Researcher: A helix-borne phenylalanine stands out at this site on our target, a bacterial glutathione S-transferase. The binder is a nanobody, and both chains are numbered sequentially.

Target: MKLYWCEQTRAFRIVWMLEELGEPYERIRVGIRDGENRDDPDFRAASPMGKVPAISDGSTRLWDSGAICLYLADKYPKDGLGVPIDDPRRGEFLQWLMFTNSVIEPAMVERFMNLEPKPSSYGHGSFDSMIAVLERGVAGGPWIMGERFTAADVLIGSSVHVMDLFGILPDSPLLKDYVERCRDRPALQKALVLDRPA

Starting binder: QVQLVEYGGGSVQAGGYLRLSCVASGSRIGFNFMGWYRQAPGKERELVASILNNGSTYYADSVKGRFTISRDNAKNTVYLQMNSLKPEDTAVYYCAALYLADDWTFYWGQGTQVTVSS

Structure prediction before any mutation:
Amino acid sequence: MKLYWCEQTRAFRIVWMLEELGEPYERIRVGIRDGENRDDPDFRAASPMGKVPAISDGSTRLWDSGAICLYLADKYPKDGLGVPIDDPRRGEFLQWLMFTNSVIEPAMVERFMNLEPKPSSYGHGSFDSMIAVLERGVAGGPWIMGERFTAADVLIGSSVHVMDLFGILPDSPLLKDYVERCRDRPALQKALVLDRPA
Amino acid sequence: QVQLVEYGGGSVQAGGYLRLSCVASGSRIGFNFMGWYRQAPGKERELVASILNNGSTYYADSVKGRFTISRDNAKNTVYLQMNSLKPEDTAVYYCAALYLADDWTFYWGQGTQVTVSS
């Protein structure tokens, strides 16, 4: 399996996912800033928008970090990062997987662009409502789904890590404790080392 | 092409002060985030202070009350006033900026050494 990635991008989420799984993969650098491999036909086939992350897995080509995490969790069920289709908690798992790209990412744009909150107009609600939902989600801890770490924590945990990295994570004991639990994981530590600039 | 250049690093005695500046070139205006990170030998790079386009600031607990970040958007420049310096503040200090319109591009400077002698 090939992962198309670039250092210092949100593609580090998929590096973390693959390190948590412990499955073999090859990283192919796509230079978002320097243009390296951006025109590679195999990359363009996997990423029509020309963005990272994207994967190539045999004949399967896939982009979007949420979709990739779900695909990998379902492909390697014995590695324990997914919730089976017939599990009564499958719907809860899916909602947390989608929350990153449908709510957290737009809410971060609202904060960084200094947009006036318009929660009835924005599909994501607001930055503050996103934080309140995350706090409720981790309150039953240690992980978003409860006792077991899943792909939902890879997506949510990486997002809380980024918010903390940029100094926009509110002073929430729940979220501060959660991000430190994520940072204690060897797989995230390795992903962050691999994410360093060359 | 965007480049960040840090100025004002150097050596100072404990209790002293330094003022860092970081000038962004390459025609971008209004970075959504500008900040200072530092990396001591054998440690991870850590956020020291940041400032958003709306003036909102963040400070790491280790520097609160001693360091002040500010920005001049007309000059694409961010400043870090470092007072009451301690030997623990010794590190390479990096300027960083985020511009969302360039696909969430995060820009780094080359770093400037700050050394605080006891």
């Amino acid at each position: 399996m090939k992962l198309y990635w670039c250092e210092q991008t949100r593609a580090f989420r998929i590096v973390w996912m693959l390190e948590e799984l412990g499955e073999p993969y090859e990283r192919i650098r796509v230079g978002i800033r320097d243009g390296e491999n951006r025109d590679d036909p195999d990359f363009r086939a996997a990423s029509p928008m020309g963005k990272v992350p994207a994967i190539s897995d045999g004949s399967t080509r896939l982009w979007d970090s949420g979709a990739i995490c779900l695909y990998l969790a379902d492909k390697y069920p014995k590695d324990g990062l997914g919730v089976p289709i017939d599990d009564p908690r499958r719907g809860e798992f899916l909602q947390w997987l989608m929350f990153t790209n449908s709510v957290i990412e737009p809410a971060m744009v609202e904060r960084f662009m200094n947009l006036e909150p318009k929660p009835s107009s924005y599909g994501h609600g607001s930055f503050d409502s996103m934080i309140a939902v995350l706090e409720r989600g981790v309150a039953g801890g240690p992980w978003i789904m409860g006792e077991r770490f899943t792909a939902a924590d890879v997506l949510i945990g990486s997002s809380v890590h980024v918010m903390d990295l940029f100094g926009i994570l509110p002073d929430s004991p729940l979220l501060k404790d959660y991000v430190e639990r994520c940072r204690d994981r060897p797989a995230l530590q390795k992903a962050l080392v691999l994410d360093r600039p060359a | 092409q965007v480049q960040l250049v840090e100025y004002g690093g150097g050596s100072v005695q404990a209790g002293g002060y330094l003022r860092l500046s970081c000038v962004a070139s390459g025609s971008r205006i209004g970075f959504n985030f500008m900040g200072w990170y530092r990396q001591a030998p054998g440690k991870e790079r850590e956020l020291v202070a940041s400032i958003l386009n709306n003036g909102s600031t963040y400070y790491a607990d280790s520097v609160k009350g001693r360091f002040t970040i500010s920005r001049d958007n007309a000059k694409n420049t961010v400043y870090l006033q470092m007072n009451s310096l301690k030997p623990e503040d010794t590190a390479v200090y990096y300027c960083a900026a985020l511009y969302l319109a360039d696909d969430w591009t995060f820009y780094w400077g080359q770093g400037t050494q700050v050394t605080v002698s006891s």

Modeller: The structures and binding outcomes here are all computed predictions, not measurements.

Researcher: The first step changes the binder's threonine 105 to alanine, in CDR3, where it rests on the target's Arg33. True or false: the variant binds less tightly than the starting design.

Modeller: False; it is predicted to bind more tightly and becomes the current lead. Ala105 only grazes the target's Gln8 and Arg33, so a smaller side chain may fit more easily.

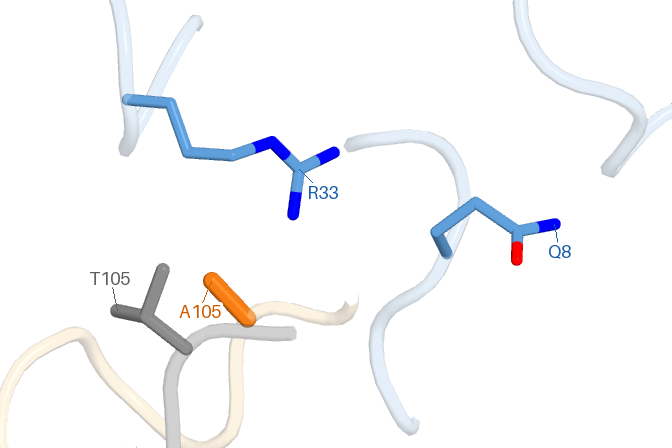
Threonine 105 to alanine, with the old side chain gray, the new one orange and the target's Gln8 and Arg33 blue. Throughout, dashed lines are the polar contacts of just the one model drawn; the description keeps to bonds found in a majority of the models.

Researcher: CDR2's Asn54 touches and hydrogen-bonds to the target's Asn114. Will asparagine 54 to aspartate let the binder engage more strongly?

Modeller: No, about as strongly in the prediction, so the lead stands. A salt bridge to the target's Arg111 replaces the hydrogen bond, apparently an even trade.

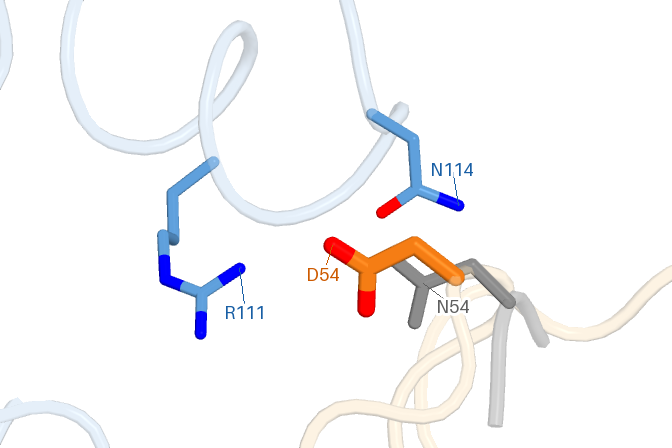
Asparagine 54 to aspartate, with the target's Arg111 and Asn114.

Researcher: CDR1's Phe33 lies against the target's Phe112 and Phe166. Report the expected outcome of phenylalanine 33 to asparagine.

Modeller: Likely impaired relative to the current lead. No reliable binding arrangement emerges; a small amide probably cannot replace a ring among aromatic neighbours.

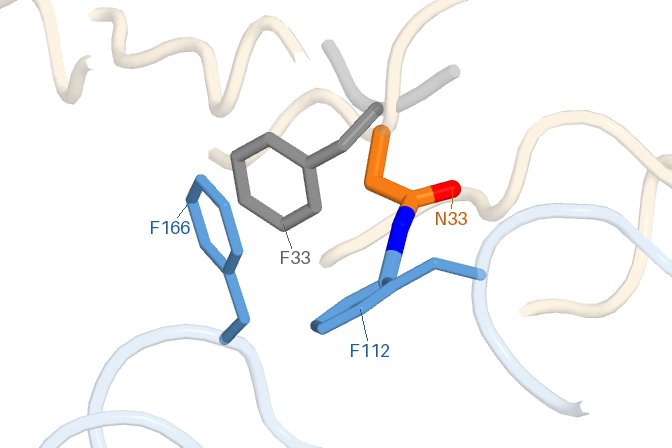
Phenylalanine 33 to asparagine, with the target's Phe112 and Phe166.

Researcher: CDR2's Ser50 brushes the target's Phe166. True or false: serine 50 to tyrosine loosens binding.

Modeller: True, predicted binding is weaker. The binder's placement becomes uncertain, perhaps because the ring lacks room.

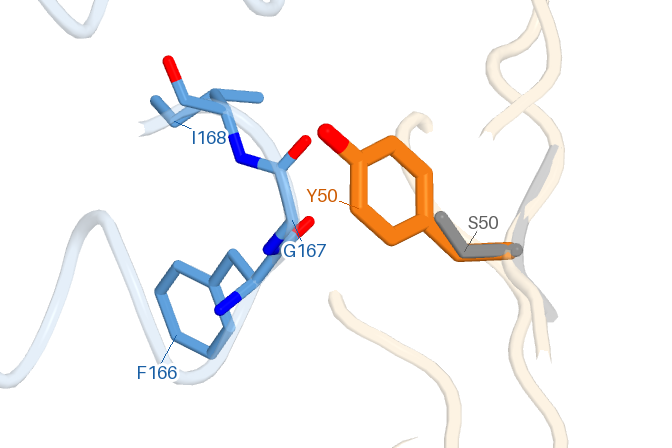
Serine 50 to tyrosine, overlaid on the earlier pose, with the target's Phe166, Gly167 and Ile168.

Researcher: CDR3's Trp104 nestles among the target's Arg10, Met108, Val109, Phe112 and Phe166. Will tryptophan 104 to histidine strengthen engagement?

Modeller: No, it is expected to weaken it, and no dependable pose appears. Histidine is probably too small and polar for this largely hydrophobic pocket.

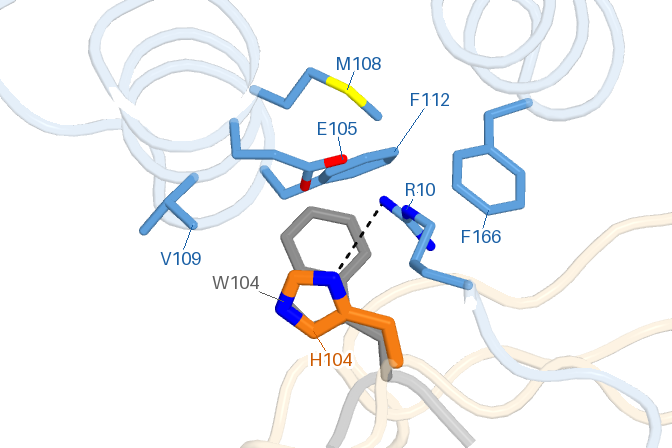
Tryptophan 104 to histidine, with the target's Arg10, Met108, Val109 and Phe112.

Researcher: CDR2's Ser56 has no lasting contact with the target. What is the expected outcome of serine 56 to aspartate?

Modeller: Likely improved, and it joins Ala105 in the current lead. Asp56 forms a salt bridge with the target's Arg111, while the binder's Leu100 gains contact with the target's Val109. Pairing charges without giving up an existing bond plausibly explains the gain.

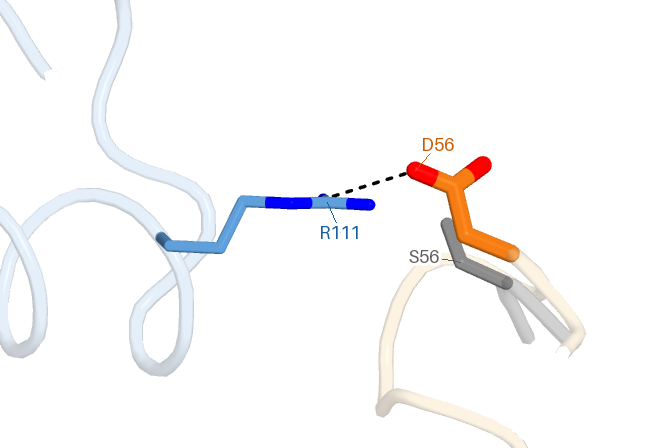
Serine 56 to aspartate, with the target's Arg111.

Researcher: This step combines serine 50 to aspartate, at the edge of the target's Phe166, with tryptophan 104 to tyrosine, against its Arg10, Met108, Val109 and Phe112. True or false: the variant binds less tightly.

Modeller: True, far less tightly by prediction, with no trustworthy placement. A charge beside a hydrophobic ring and an underfilled pocket could both contribute.

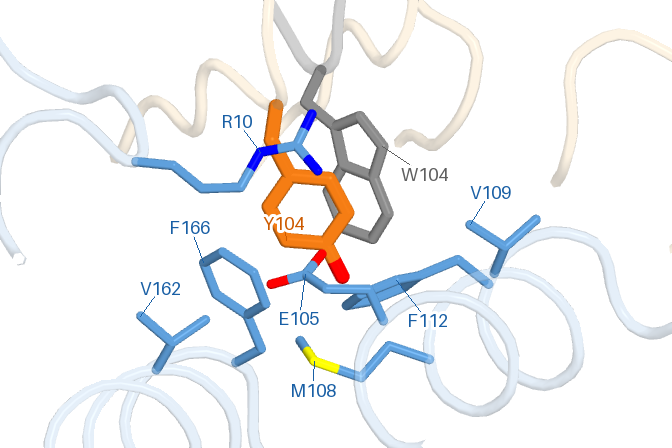
Tryptophan 104 to tyrosine, with the target's Arg10, Met108, Val109 and Phe112.

Researcher: CDR2's Tyr58 covers the target's Gly167, and CDR3's Leu100 meets the target's Val109, Phe112 and Met113. Will tyrosine 58 to tryptophan plus leucine 100 to glutamine strengthen engagement?

Modeller: No, modelled binding is much weaker and the pose is unresolved. Glutamine may suit that greasy patch poorly, though the bulkier tryptophan could share the blame.

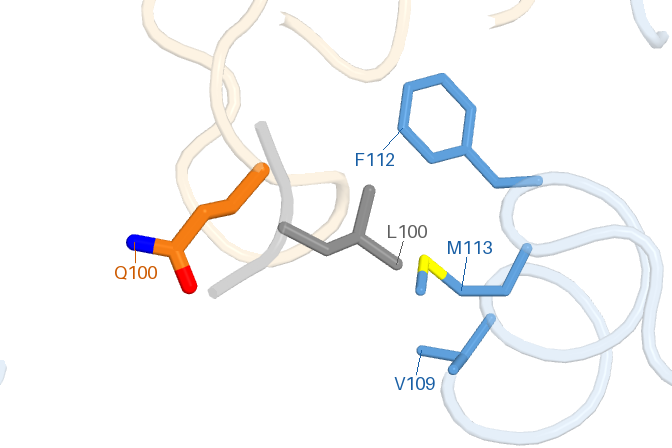
Leucine 100 to glutamine, with the target's Val109, Phe112 and Met113.

Researcher: CDR3's Phe106 leans on the target's Phe166. Report the expected outcome of phenylalanine 106 to isoleucine.

Modeller: Likely comparable, so the current lead is unchanged. Isoleucine keeps the contact, which suggests that it does not require an aromatic ring.

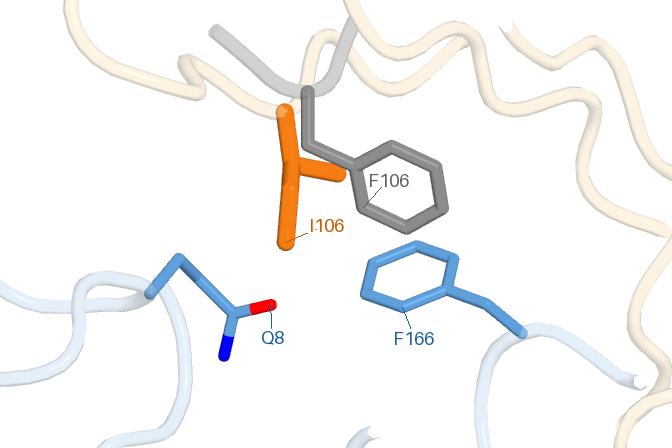
Phenylalanine 106 to isoleucine, with the target's Gln8 and Phe166.

Researcher: Consider tryptophan 104 to aspartate, in the pocket lined by the target's Arg10, Met108, Val109 and Phe112. True or false: binding loosens.

Modeller: True, computed binding is weaker. Asp104 forms a salt bridge with Arg10, and the binder's Phe106 backbone and Trp108 reach the target's Arg33 and Pro197, respectively. These gains apparently cannot repay the lost hydrophobic packing.

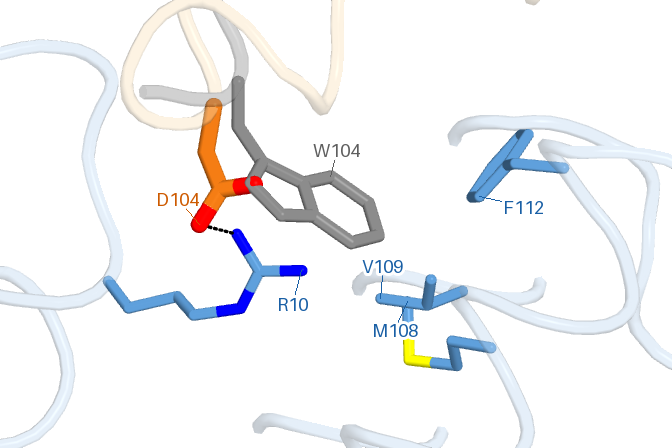
Tryptophan 104 to aspartate, with the target's Arg10, Met108, Val109 and Phe112.

Researcher: The binder's Asn54 hydrogen-bonds to the target's Asn114, while Ala101 in CDR3 has no regular partner. Will asparagine 54 to aspartate plus alanine 101 to arginine strengthen engagement?

Modeller: No, predicted engagement weakens. Asp54 keeps the bond and Arg101 finds no steady partner, so the contacts do not explain the loss. Asp54 was neutral earlier, but that was without Asp56 nearby, so arginine cannot be singled out.

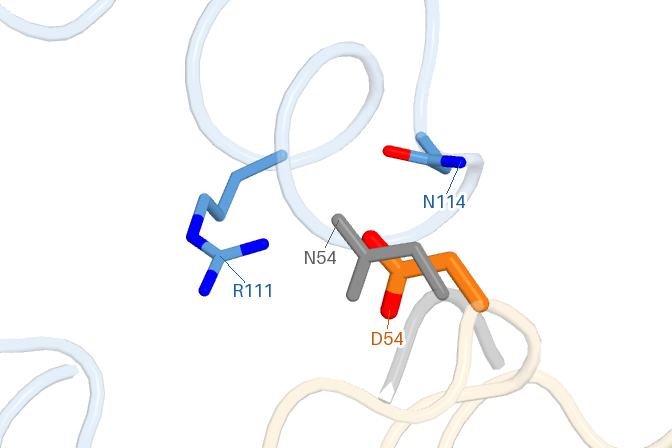
Asparagine 54 to aspartate, with the target's Arg111 and Asn114.

Researcher: CDR2's Leu52 sits against the target's Phe112. What is expected of leucine 52 to valine?

Modeller: Binding is likely impaired. Valine still reaches Phe112, but the binder's Leu47 and Tyr58 lose the target's Phe166 and Gly167. The shorter, branched side chain may alter how that face settles.

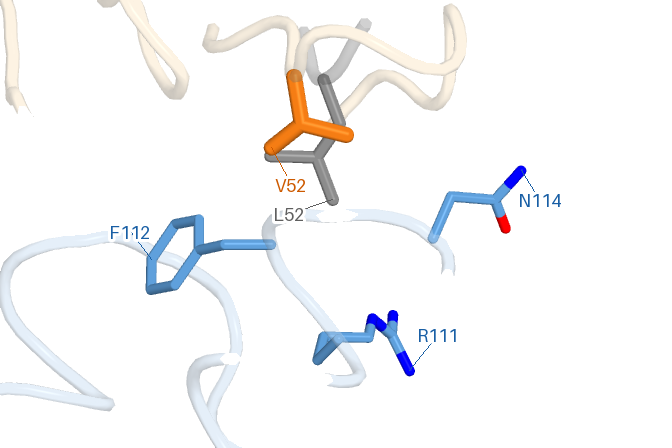
Leucine 52 to valine, with the target's Arg111, Phe112 and Asn114.

Researcher: In CDR2, Asn53 has no stable contact, and Asn54 bonds to the target's Asn114. True or false: asparagine 53 to isoleucine plus asparagine 54 to glycine loosens binding.

Modeller: False; it is predicted to be far tighter, and both substitutions enter the current lead. Ile53 skims the target's Phe112, Met113 and Asn114, and Gly54 only grazes Asn114. The binder's Leu52 gains the target's Arg111 and Ile168, and a backbone hydrogen bond links binder Asp102 to target Arg33, while contacts with the target's Lys51, Met108 and Gln8 lapse. Glycine's flexibility may let the loop reseat, but neither substitution is tested alone.

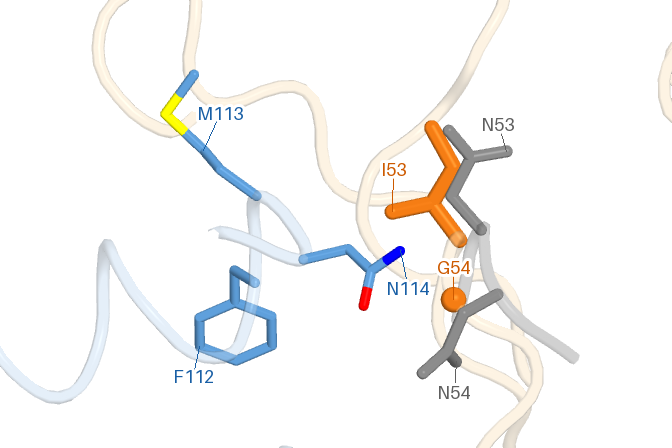
Asparagine 53 to isoleucine and asparagine 54 to glycine, with the target's Phe112, Met113 and Asn114.

Researcher: The binder's Leu100 still covers the target's Val109, Phe112 and Met113. Will leucine 100 to glutamate strengthen engagement?

Modeller: No, expected binding falls sharply. Glutamate holds no steady contact, and the binder loses backbone-mediated hydrogen bonds to the target's Phe112 and Arg33. Burying a charge on this nonpolar patch is probably too costly.

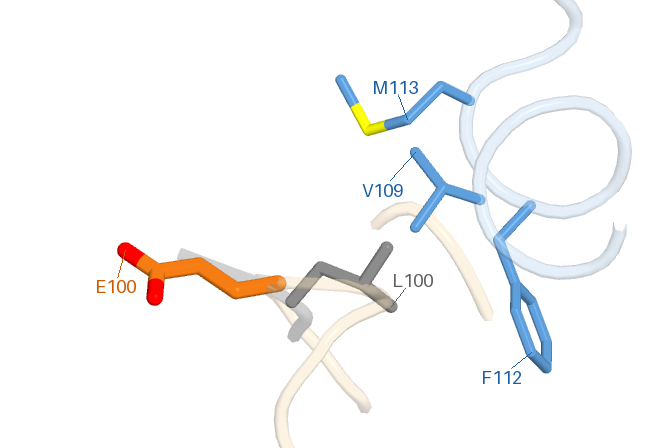
Leucine 100 to glutamate, with the target's Val109, Phe112 and Met113.

Researcher: Report the expected outcome of tyrosine 58 to phenylalanine, where the binder lies over the target's Gly167.

Modeller: Likely comparable, so tyrosine stays. The ring keeps that contact, suggesting the hydroxyl adds little.

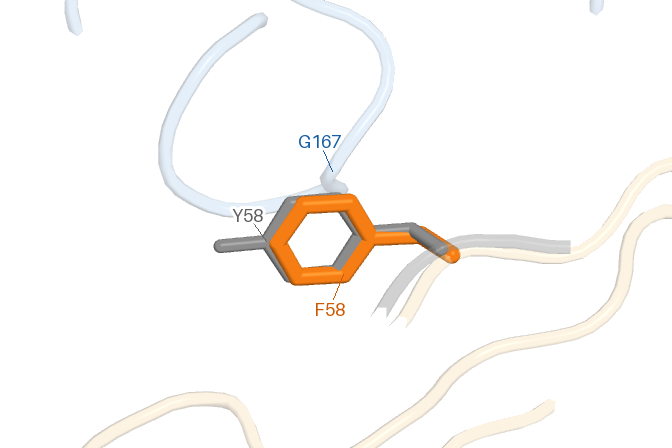
Tyrosine 58 to phenylalanine, with the target's Gly167.

Researcher: The binder's Phe106 still meets the target's Phe166. True or false: phenylalanine 106 to isoleucine, made on the current lead, loosens binding.

Modeller: False; modelled binding tightens, and the substitution is kept. Ile106 holds Phe166, and the binder's Trp104 regains the target's Met108. This substitution was neutral before, so its value seems to depend on the changes in CDR2.

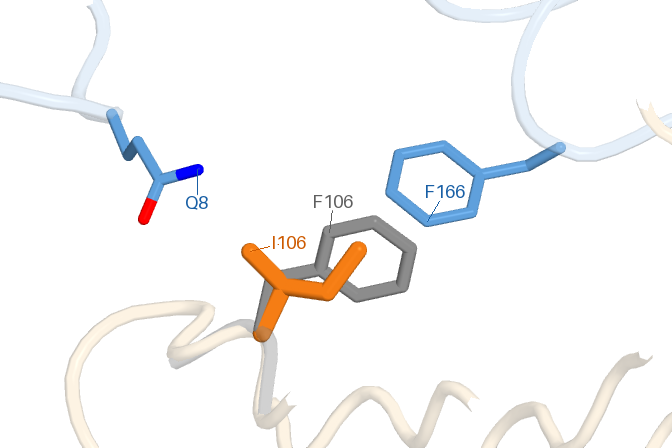
Phenylalanine 106 to isoleucine, with the target's Gln8 and Phe166.

Researcher: The binder's Phe33 touches the target's Phe112 and Phe166, and binder Leu100 touches target Val109, Phe112 and Met113. Will phenylalanine 33 to alanine plus leucine 100 to valine strengthen engagement?

Modeller: No, it is predicted to be far weaker. The binder shifts, both smaller residues retain only Phe112, and its Asn32 and Trp104 lose contacts. New contacts elsewhere apparently cannot make up for the missing hydrophobic bulk.

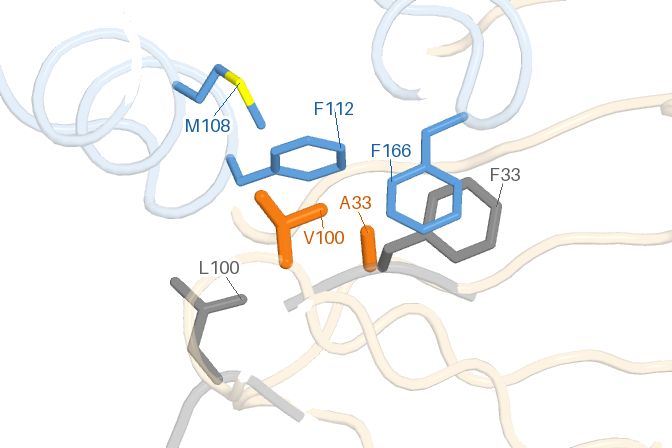
Phenylalanine 33 to alanine and leucine 100 to valine, with the old binder overlaid on the new pose beside the target's Met108, Phe112 and Phe166.

Researcher: What is the expected outcome of tyrosine 58 to histidine, again over the target's Gly167?

Modeller: Likely comparable, leaving the current lead in place. Histidine keeps the contact, although the binder's Leu47 loses the target's Phe166. A flat ring of modest size may be enough here.

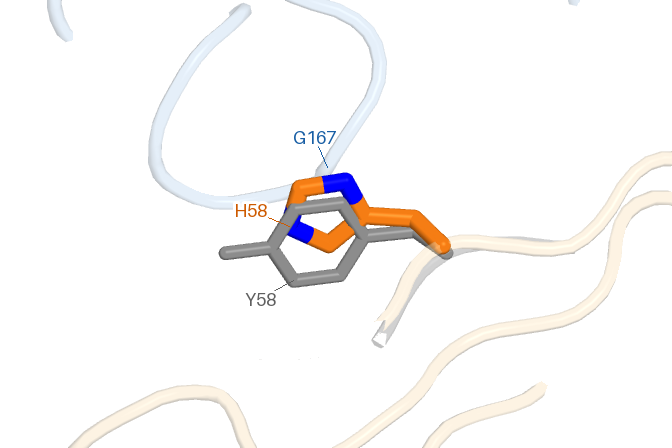
Tyrosine 58 to histidine, with the target's Gly167.

Researcher: Which design comes out best overall?

Modeller: The one carrying Ile53, Gly54, Asp56, Ala105 and Ile106. It is predicted to bind far better than the start, with a confidently modelled interface.

Its sequence: QVQLVEYGGGSVQAGGYLRLSCVASGSRIGFNFMGWYRQAPGKERELVASILIGGDTYYADSVKGRFTISRDNAKNTVYLQMNSLKPEDTAVYYCAALYLADDWAIYWGQGTQVTVSS

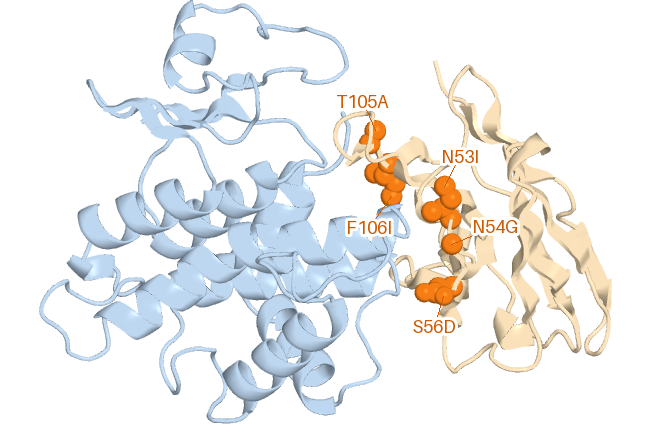
The final complex, with the target pale blue, the binder pale orange and the side chains that differ from the start as orange spheres.

Researcher: What does this target want from a binder?

Modeller: The predictions favor generous hydrophobic cover for the target's Phe112, Phe166 and their neighbours. On the binder, that means an aromatic ring at 33, leucines at 52 and 100, and tryptophan at 104. Around that core, they favor isoleucine 53 paired with glycine 54, a small residue at 105 and, with that pair present, isoleucine at 106. Aspartate is favored at 56, although its salt bridge is not among the final contacts, and position 58 accepts tyrosine, phenylalanine or histidine. They argue against shrinking the core residues, making them polar or charged even for a salt bridge, or putting a bulky ring at 50.